# Side-chain recognition between a minibinder and molybdopterin synthase

The target was the catalytic subunit of a bacterial molybdopterin synthase.

Target sequence: MIEIQVTTEKIPPLQNDDSHTADGAELIFHGRVREEEDGKKLSGIFYEHYEEMAENELQKLAEKTVQKFPISGLSCVHRVGFVQNGEASLRVVIWSKHRAESLEAMAWFISELKTHVPIWKKAVLMRD

Starting minibinder sequence: MKLEDAKNMSKEELIKVTEEAMEKAIALKGKNPEEGLYYFQLAAQIIKKYGLEEEYDDIFQKN

Co-folded model of the target and the binder:
């Protein structure tokens, strides 16, 4: 099972999902906007992207992840546009039978996301 | 340029080619998206491989 989304909308609260009865692990990662970066205060981060391609590359990466690791599924939502400090810009959920598979897949997926999916950030400094 | 070509570059050269690659990627948006993606990925991979994250936390602000 693969579900990916690139969106301008806030990432909704995580819903409880009891349907993964064969899986002993549900690993959730949130990338969040910090209020400070390099000693400078931020109001948020503006995420730019290659429209269309960002979703295509994210889908391909998710497919590679499921093929490379023995996981049952992967869900990924990445925001684009302005994301204020404190909010999540990224949520990744991985399900697997045991925790080791999800831990390994998550590390690999996030590393590859940063180098292959054409979404990039621009800090938005707080005015005062 | 290929990622392999960067292995003998100085830090100043790495910075220059990374900026050039990202400028090409953005200029190709809406024209040649496959080539644009190549240059985006090249820039991102150089930053990661050569530890340029501090130099480029905001490198794409111009774009």
């Amino acid at each position: 099972m693969i579900e990916i989304q690139v969106t301008t909308e806030k990432i909704p609260p995580l819903q409880n999902d009891d349907s993964h009865t064969a899986d002993g692990a549900e690993l959730i990662f949130h990338g969040r906007v910090r209020e400070e970066e390099d000693g400078k205060k931020l109001s948020g981060i503006f995420y730019e992207h290659y429209e269309e391609m960002a979703e295509n590359e994210l889908q391909k990466l998710a497919e590679k992840t499921v093929q490379k690791f023995p996981i049952s599924g992967l869900s990924c939502v990445h925001r684009v546009g302005f994301v204020q400090n404190g909010e999540a810009s990224l949520r990744v959920v991985i399900w697997s039978k045991h925790r080791a598979e999800s831990l390994e897949a998550m590390a690999w997926f996030i590393s590859e996301l940063k180098t292959h999916v054409p979404i990039w950030k621009k800090a938005v400094l707080m005015r005062d | 340029m290929k990622l392999e070509d960067a292995k003998n570059m100085s830090k100043e050269e790495l910075i220059k080619v990374t900026e050039e690659a990202m400028e090409k990627a953005i200029a190709l948006k809406g024209k040649n998206p496959e080539e644009g993606l190549y240059y985006f990925q090249l820039a991102a991979q150089i930053i990661k491989k050569y530890g340029l994250e501090e130099e480029y936390d905001d490198i794409f602000q111009k774009n």

All structures and binding effects described here were inferred by computation, not observed in experiments.

## Helices 3 and 4 of the binder

Together, E34Y, Q45Y and N63D appeared to impair predicted binding. In the starting binder, Gln45 hydrogen-bonded to target His116, Glu34 grazed target Met53, and Asn63 had no stable partner. The variant could not be placed reliably on the target, so loss of the His116 bond was only a possible cause. The starting design remained the parent sequence, the best so far and the basis for further mutation.

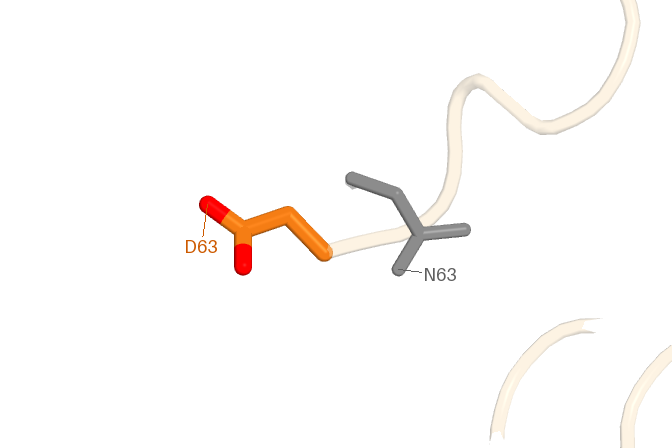
N63D laid onto the starting pose, with the old side chain gray and the new one orange; target residues, blue in close-ups, are too distant to appear here. In every panel, a dashed line is a polar contact in that particular model; only those that persist from model to model count as bonds in the text.

With D57E and K62R in place, the binder was predicted to outperform the parent sequence, and both were kept. Binder Asp57, on helix 4, had lain near the like charges of target Glu37 and Asp38, whereas the longer glutamate lay near Glu37 only. Neither residue at position 62 made a lasting contact. Repulsion may have eased, but the contacts did not establish which mutation mattered.

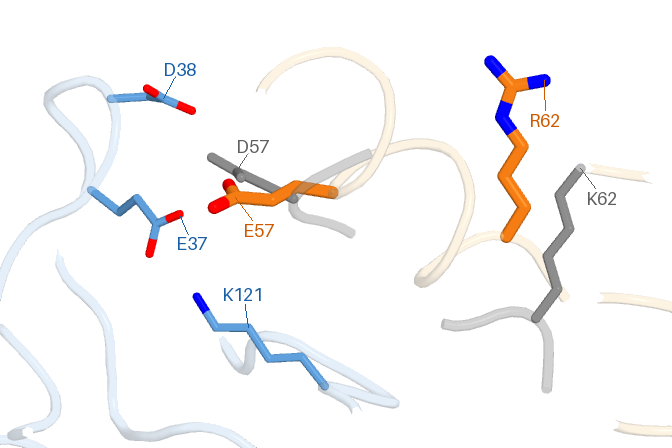
D57E and K62R, with target Glu37, Asp38 and Lys121.

The variant carrying L37I and Q61L was expected to bind more weakly than the parent sequence and was set aside. Binder Leu37 had rested against target Met53, Glu57 and Pro118, while Gln61 skimmed target Lys121 through Ala123. Isoleucine branches closer to the backbone and may have fitted poorly, but no dependable model of the complex emerged to distinguish the two mutations.

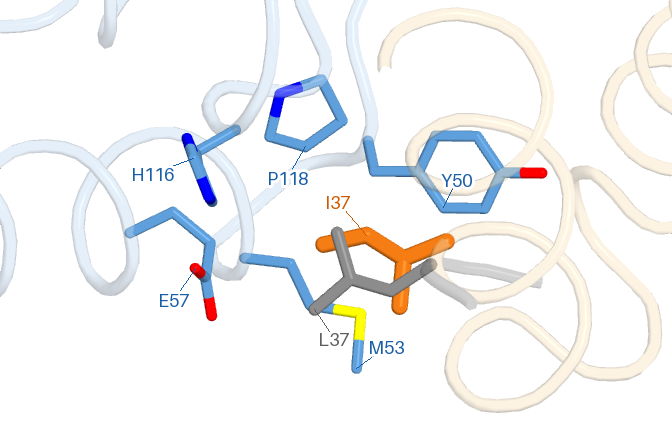
L37I among target Tyr50, Met53, Glu57, His116 and Pro118.

## The Tyr50 patch and the charges around Arg34

Next came P33Q, which tended to improve computed binding and was adopted. Binder Pro33 had touched target Met53, and glutamine kept that contact while also reaching target Tyr50. Elsewhere, binder Lys29 settled against target Trp120, and binder Phe40 against target Ile119. Replacing the rigid proline near the start of helix 3 plausibly let this whole face sit more snugly.

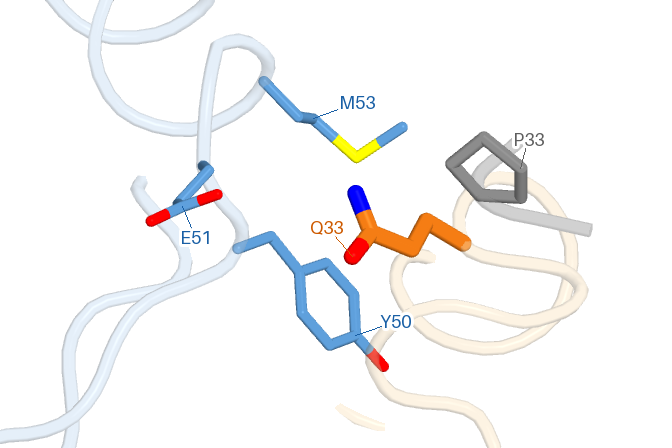
P33Q beside target Tyr50, Glu51 and Met53.

The pair Q33E and E57D appeared to weaken modelled binding and was dropped. Binder Glu33 still lay against target Tyr50 and Met53. Binder Asp57 kept the salt bridge to target Arg34 and the backbone hydrogen bond with Lys121 that glutamate now made, but no longer packed against target Glu37. Binder Lys29 also lost its packing with target Glu48. A new charge against a largely nonpolar patch offered one possible explanation.

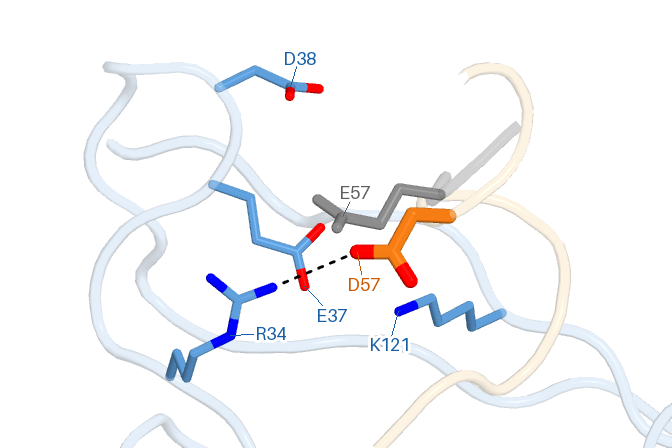
E57D, with target Arg34, Glu37, Asp38 and Lys121.

With K29V and E57R in place, the binder fell far below the parent sequence in the predictions, and neither was retained. Binder Lys29 had stretched from its loop across target Tyr50 and Trp120 and formed a salt bridge with Glu48. Valine lacks both the reach and the charge for this, while arginine at binder position 57 would face target Arg34 with a like charge. Either could have been costly, though the variant's position on the target was unresolved.

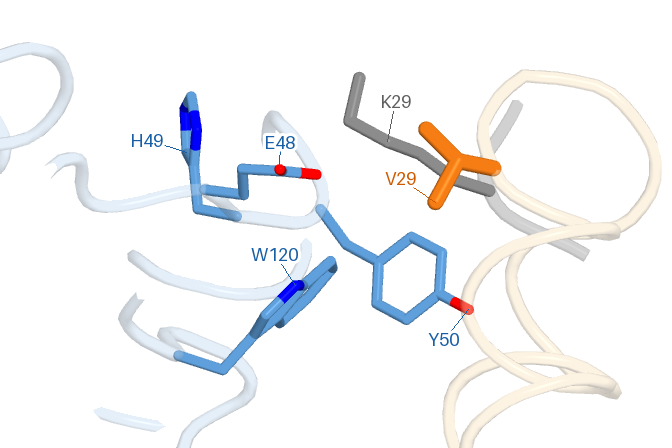
K29V near target Glu48, His49, Tyr50 and Trp120.

The L28F and E57K variant was expected to bind far more weakly than the parent sequence and was discarded. It too gave no trustworthy bound structure. Binder Leu28 had only brushed target Tyr50, whereas binder Glu57 had paired with target Arg34. Another large loss with a positive residue at position 57 suggested that charge reversal was harmful, although neither design tested it alone.

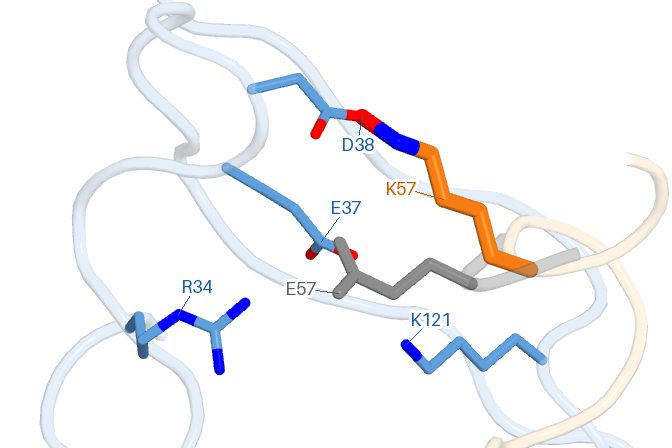
E57K, with target Arg34, Glu37, Asp38 and Lys121.

Another design combined I26K and R62Q, which tended to worsen predicted binding and were not kept. Binder Lys26 lay against target Trp120 as isoleucine had, but Gln62 gave up arginine's faint contacts with target Lys114 and Lys121. Packing between binder Lys29 and target Glu48 also disappeared. Position 26 may prefer an uncharged hydrophobe, though the two effects were not separated.

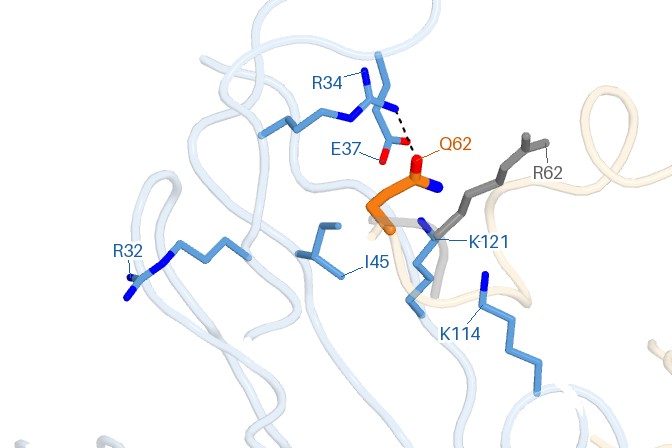
R62Q, with target residues including Arg34, Glu37, Lys114 and Lys121.

## The target segment from Ser111 to Trp120

In combination, Q41V, A44N and F60M appeared to improve computed binding, and all three entered the parent sequence. Binder Val41 stayed against target His116 without glutamine's hydrogen bond to its backbone, and Asn44 met target Thr115 as alanine had. Binder Met60 lightly touched target Trp120 through Lys122, where phenylalanine had grazed only Lys121.

Binder Gln61 gained packing with target Ala123, but Lys29 lost its packing and salt bridge with target Glu48, and Gly36 its backbone hydrogen bond to target Tyr50. This mixed exchange did not readily explain the gain.

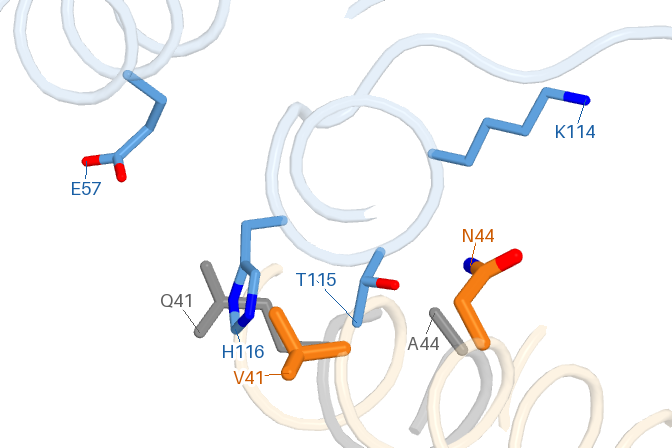
Q41V and A44N, with target Glu57, Lys114, Thr115 and His116.

With L37H and N63Q in place, the binder was predicted to surpass the parent sequence, and both were carried forward. Binder His37 preserved leucine's packing against target Met53, Glu57 and Pro118 and added a hydrogen bond to the backbone of target His116. An imidazole ring can both fill space and satisfy a polar group, which may have suited this partly polar site, although L37H was not tested alone.

Binder Gln63 lost asparagine's backbone hydrogen bond with target Lys122. Binder Phe40 and Asp58 gained packing with target His116 and Asp38, respectively, while Gln33 left target Met53.

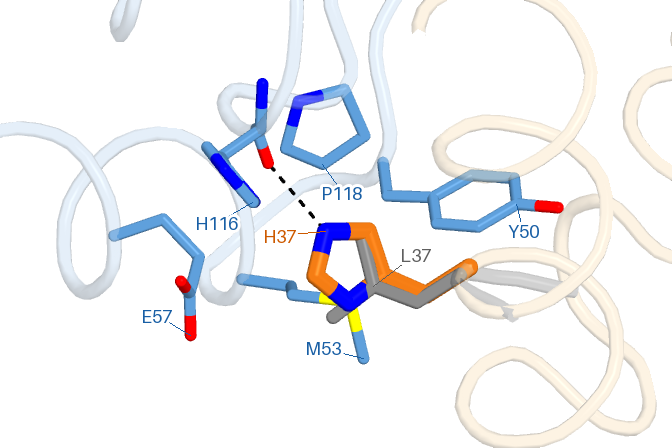
L37H among target Tyr50, Met53, Glu57, His116 and Pro118.

The variant with E34I, F40M and K48N was expected to bind less tightly than the parent sequence and was not pursued. Binder Phe40 had spanned target His116 through Trp120, but methionine held only Pro118 and Trp120 of that stretch, along with target Tyr50. Shortening binder Lys48 removed a hydrogen bond to target Ser111 and a salt bridge with Glu112, while position 34 remained marginal.

New hydrogen bonds from binder Asn44 to the target backbone, and a restored salt bridge from Lys29 to target Glu48, evidently did not compensate. Loss of the ring, the charge or both was the likely cause.

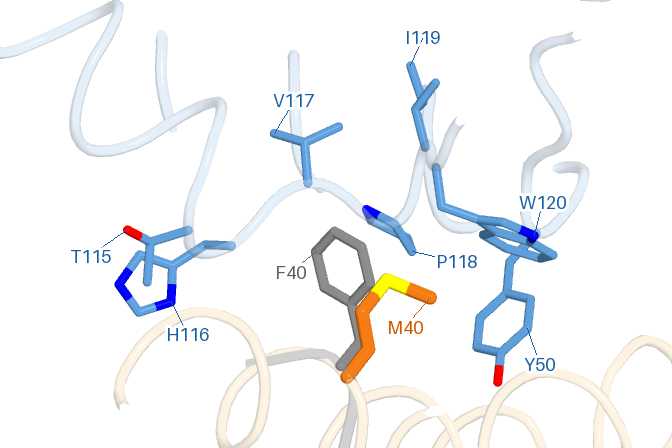
F40M, with target Tyr50 and Thr115 through Trp120.

## Helix 4 against Arg34, Glu37 and Asp38

The next pair, E57D and Q61I, tended to leave predicted binding about the same, so the parent sequence stood. Binder Asp57 kept the salt bridge to target Arg34 and added one to Lys121, but gave up packing with target Glu37 and a hydrogen bond to the Asp38 backbone. Binder Ile61 replaced a hydrogen bond to the target Glu37 backbone with packing against that residue, and still touched Ala123. These trades seemed to balance.

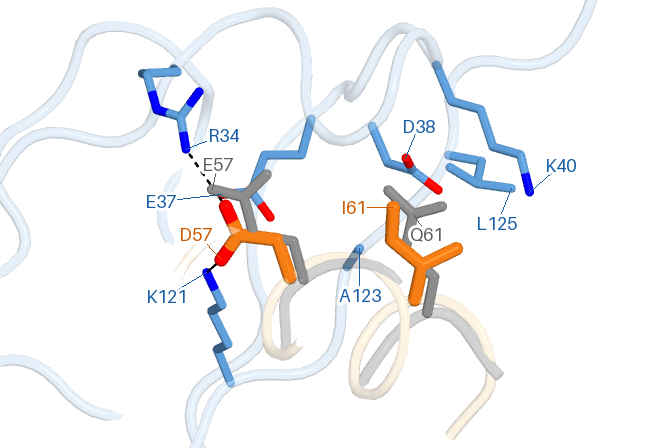
E57D and Q61I, with target residues including Arg34, Glu37, Asp38, Lys121 and Ala123.

Taken together, Q33Y, Y56H and E57G appeared to impair modelled binding and were rejected. Binder Tyr33 reached target Met53 as well as Tyr50, while His56 lost a faint contact with target Trp120. Glycine at binder position 57 forfeited the salt bridge to target Arg34 and scarcely met Glu37 and Asp38. Binder Asp58 and Gln61 also loosened their hold on that target loop. Removal of the carboxylate was a plausible, but not isolated, cause.

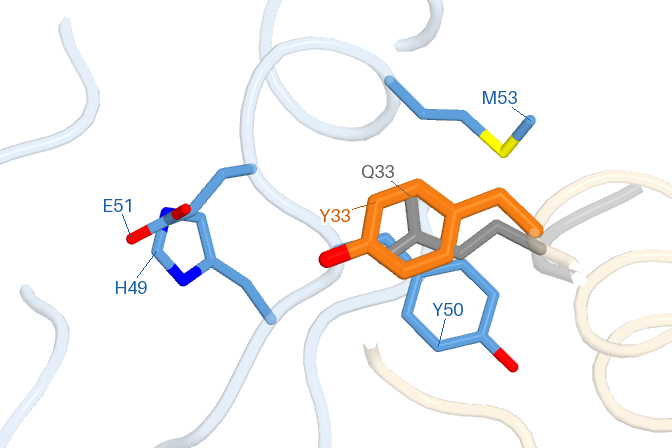
Q33Y beside target His49, Tyr50, Glu51 and Met53.

With E57D alone in place, the binder roughly matched the parent sequence in the predictions, and glutamate stayed. Aspartate again bridged target Arg34 and Lys121 while giving up the Glu37 packing and Asp38 backbone bond. Charge thus seemed to matter more here than length. In hindsight, this pointed to Q33E in the earlier loss and cautioned against crediting D57E for the earlier gain, although those designs had different parent sequences.

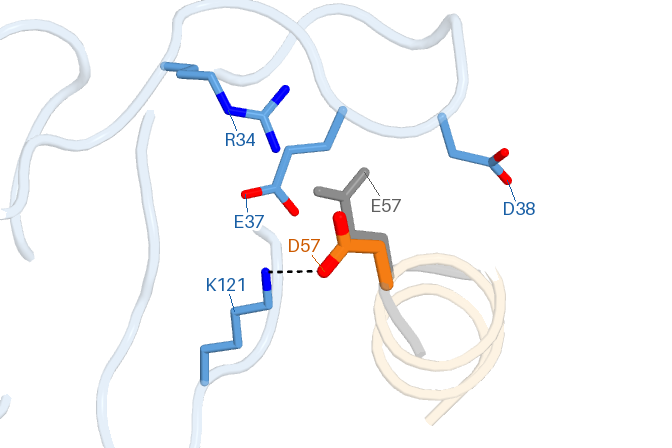
E57D among target Arg34, Glu37, Asp38 and Lys121.

## Close packing at Tyr50, Trp120 and His116

The A25E variant was expected to bind far more weakly than the parent sequence and was abandoned. Binder Ala25, on helix 2, had made a backbone hydrogen bond to target Tyr50. Glutamate both hydrogen-bonded to and packed against that tyrosine, and binder Lys29 and Asn44 gained polar contacts. However, binder Met22 and Ile26 came away from target Trp120, and Phe40 from target His116. The larger, charged side chain probably pushed helix 2 off its hydrophobic seat, a loss that added polar contacts could not repay.

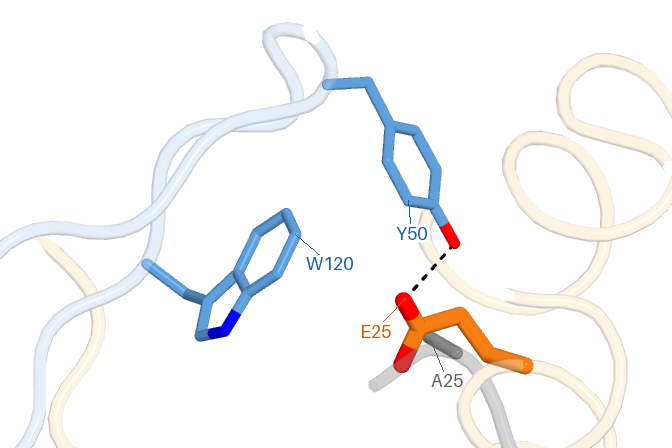
A25E, with target Tyr50 and Trp120.

A further design paired V41N with M60F, which tended to worsen computed binding greatly, and neither was kept. Binder Val41 had packed against target His116, whereas asparagine only skimmed it and Thr115. Binder Phe60 grazed target Lys121 but lost methionine's light contacts with Trp120 and Ala123. Helix 4 also lost hydrogen bonds and packing at target Glu37 and Asp38, although binder Lys29 regained its salt bridge with target Glu48. Looser seating of helices 3 and 4 may have been responsible, but each mutation's share was unknown.

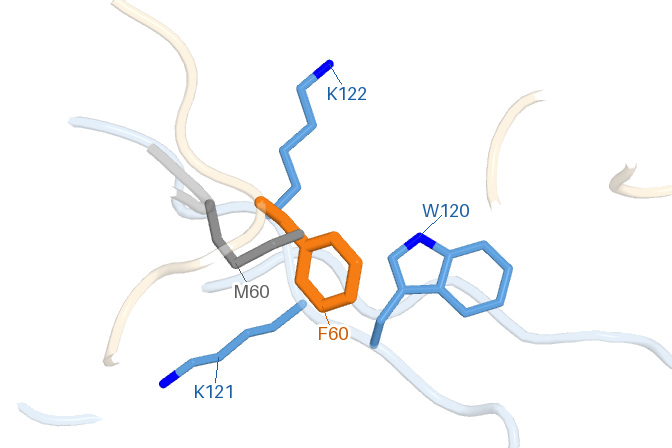
M60F beside target Trp120, Lys121 and Lys122.

## The interface as a whole

The best design overall was the one formed by adding L37H and N63Q, which also carried P33Q, Q41V, A44N, D57E, F60M and K62R. It was predicted to bind far better than the starting design, and its interface was modelled with confidence.

Final sequence: MKLEDAKNMSKEELIKVTEEAMEKAIALKGKNQEEGHYYFVLANQIIKKYGLEEEYEDIMQRQ

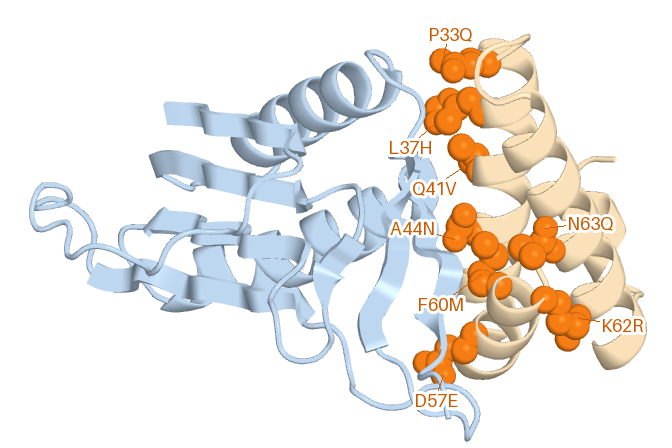
The final complex, with the target pale blue, the binder pale orange and side chains that differ from the start as orange spheres.

The predictions favored a largely nonpolar core over target Tyr50 and His116 through Trp120. On the binder, this meant an aromatic Phe40, hydrophobic Met22 and Ile26, a small Ala25, and the long side chains of Lys29 and neutral Gln33. Beside them, the best design used His37 to combine packing with a hydrogen bond to the target backbone, Val41 to cover target His116, and Asn44 to meet target Thr115.

At the edges, the predictions favored complementary charges: binder Lys48 facing target Glu112, and either acidic residue at binder position 57 facing target Arg34. They argued most directly against glutamate at binder position 25. Combined mutations also suggested avoiding a positive residue or glycine at 57, a charge at 26 or 33, isoleucine at 37, asparagine at 41, shorter side chains at 29 or 48, and loss of the ring at 40.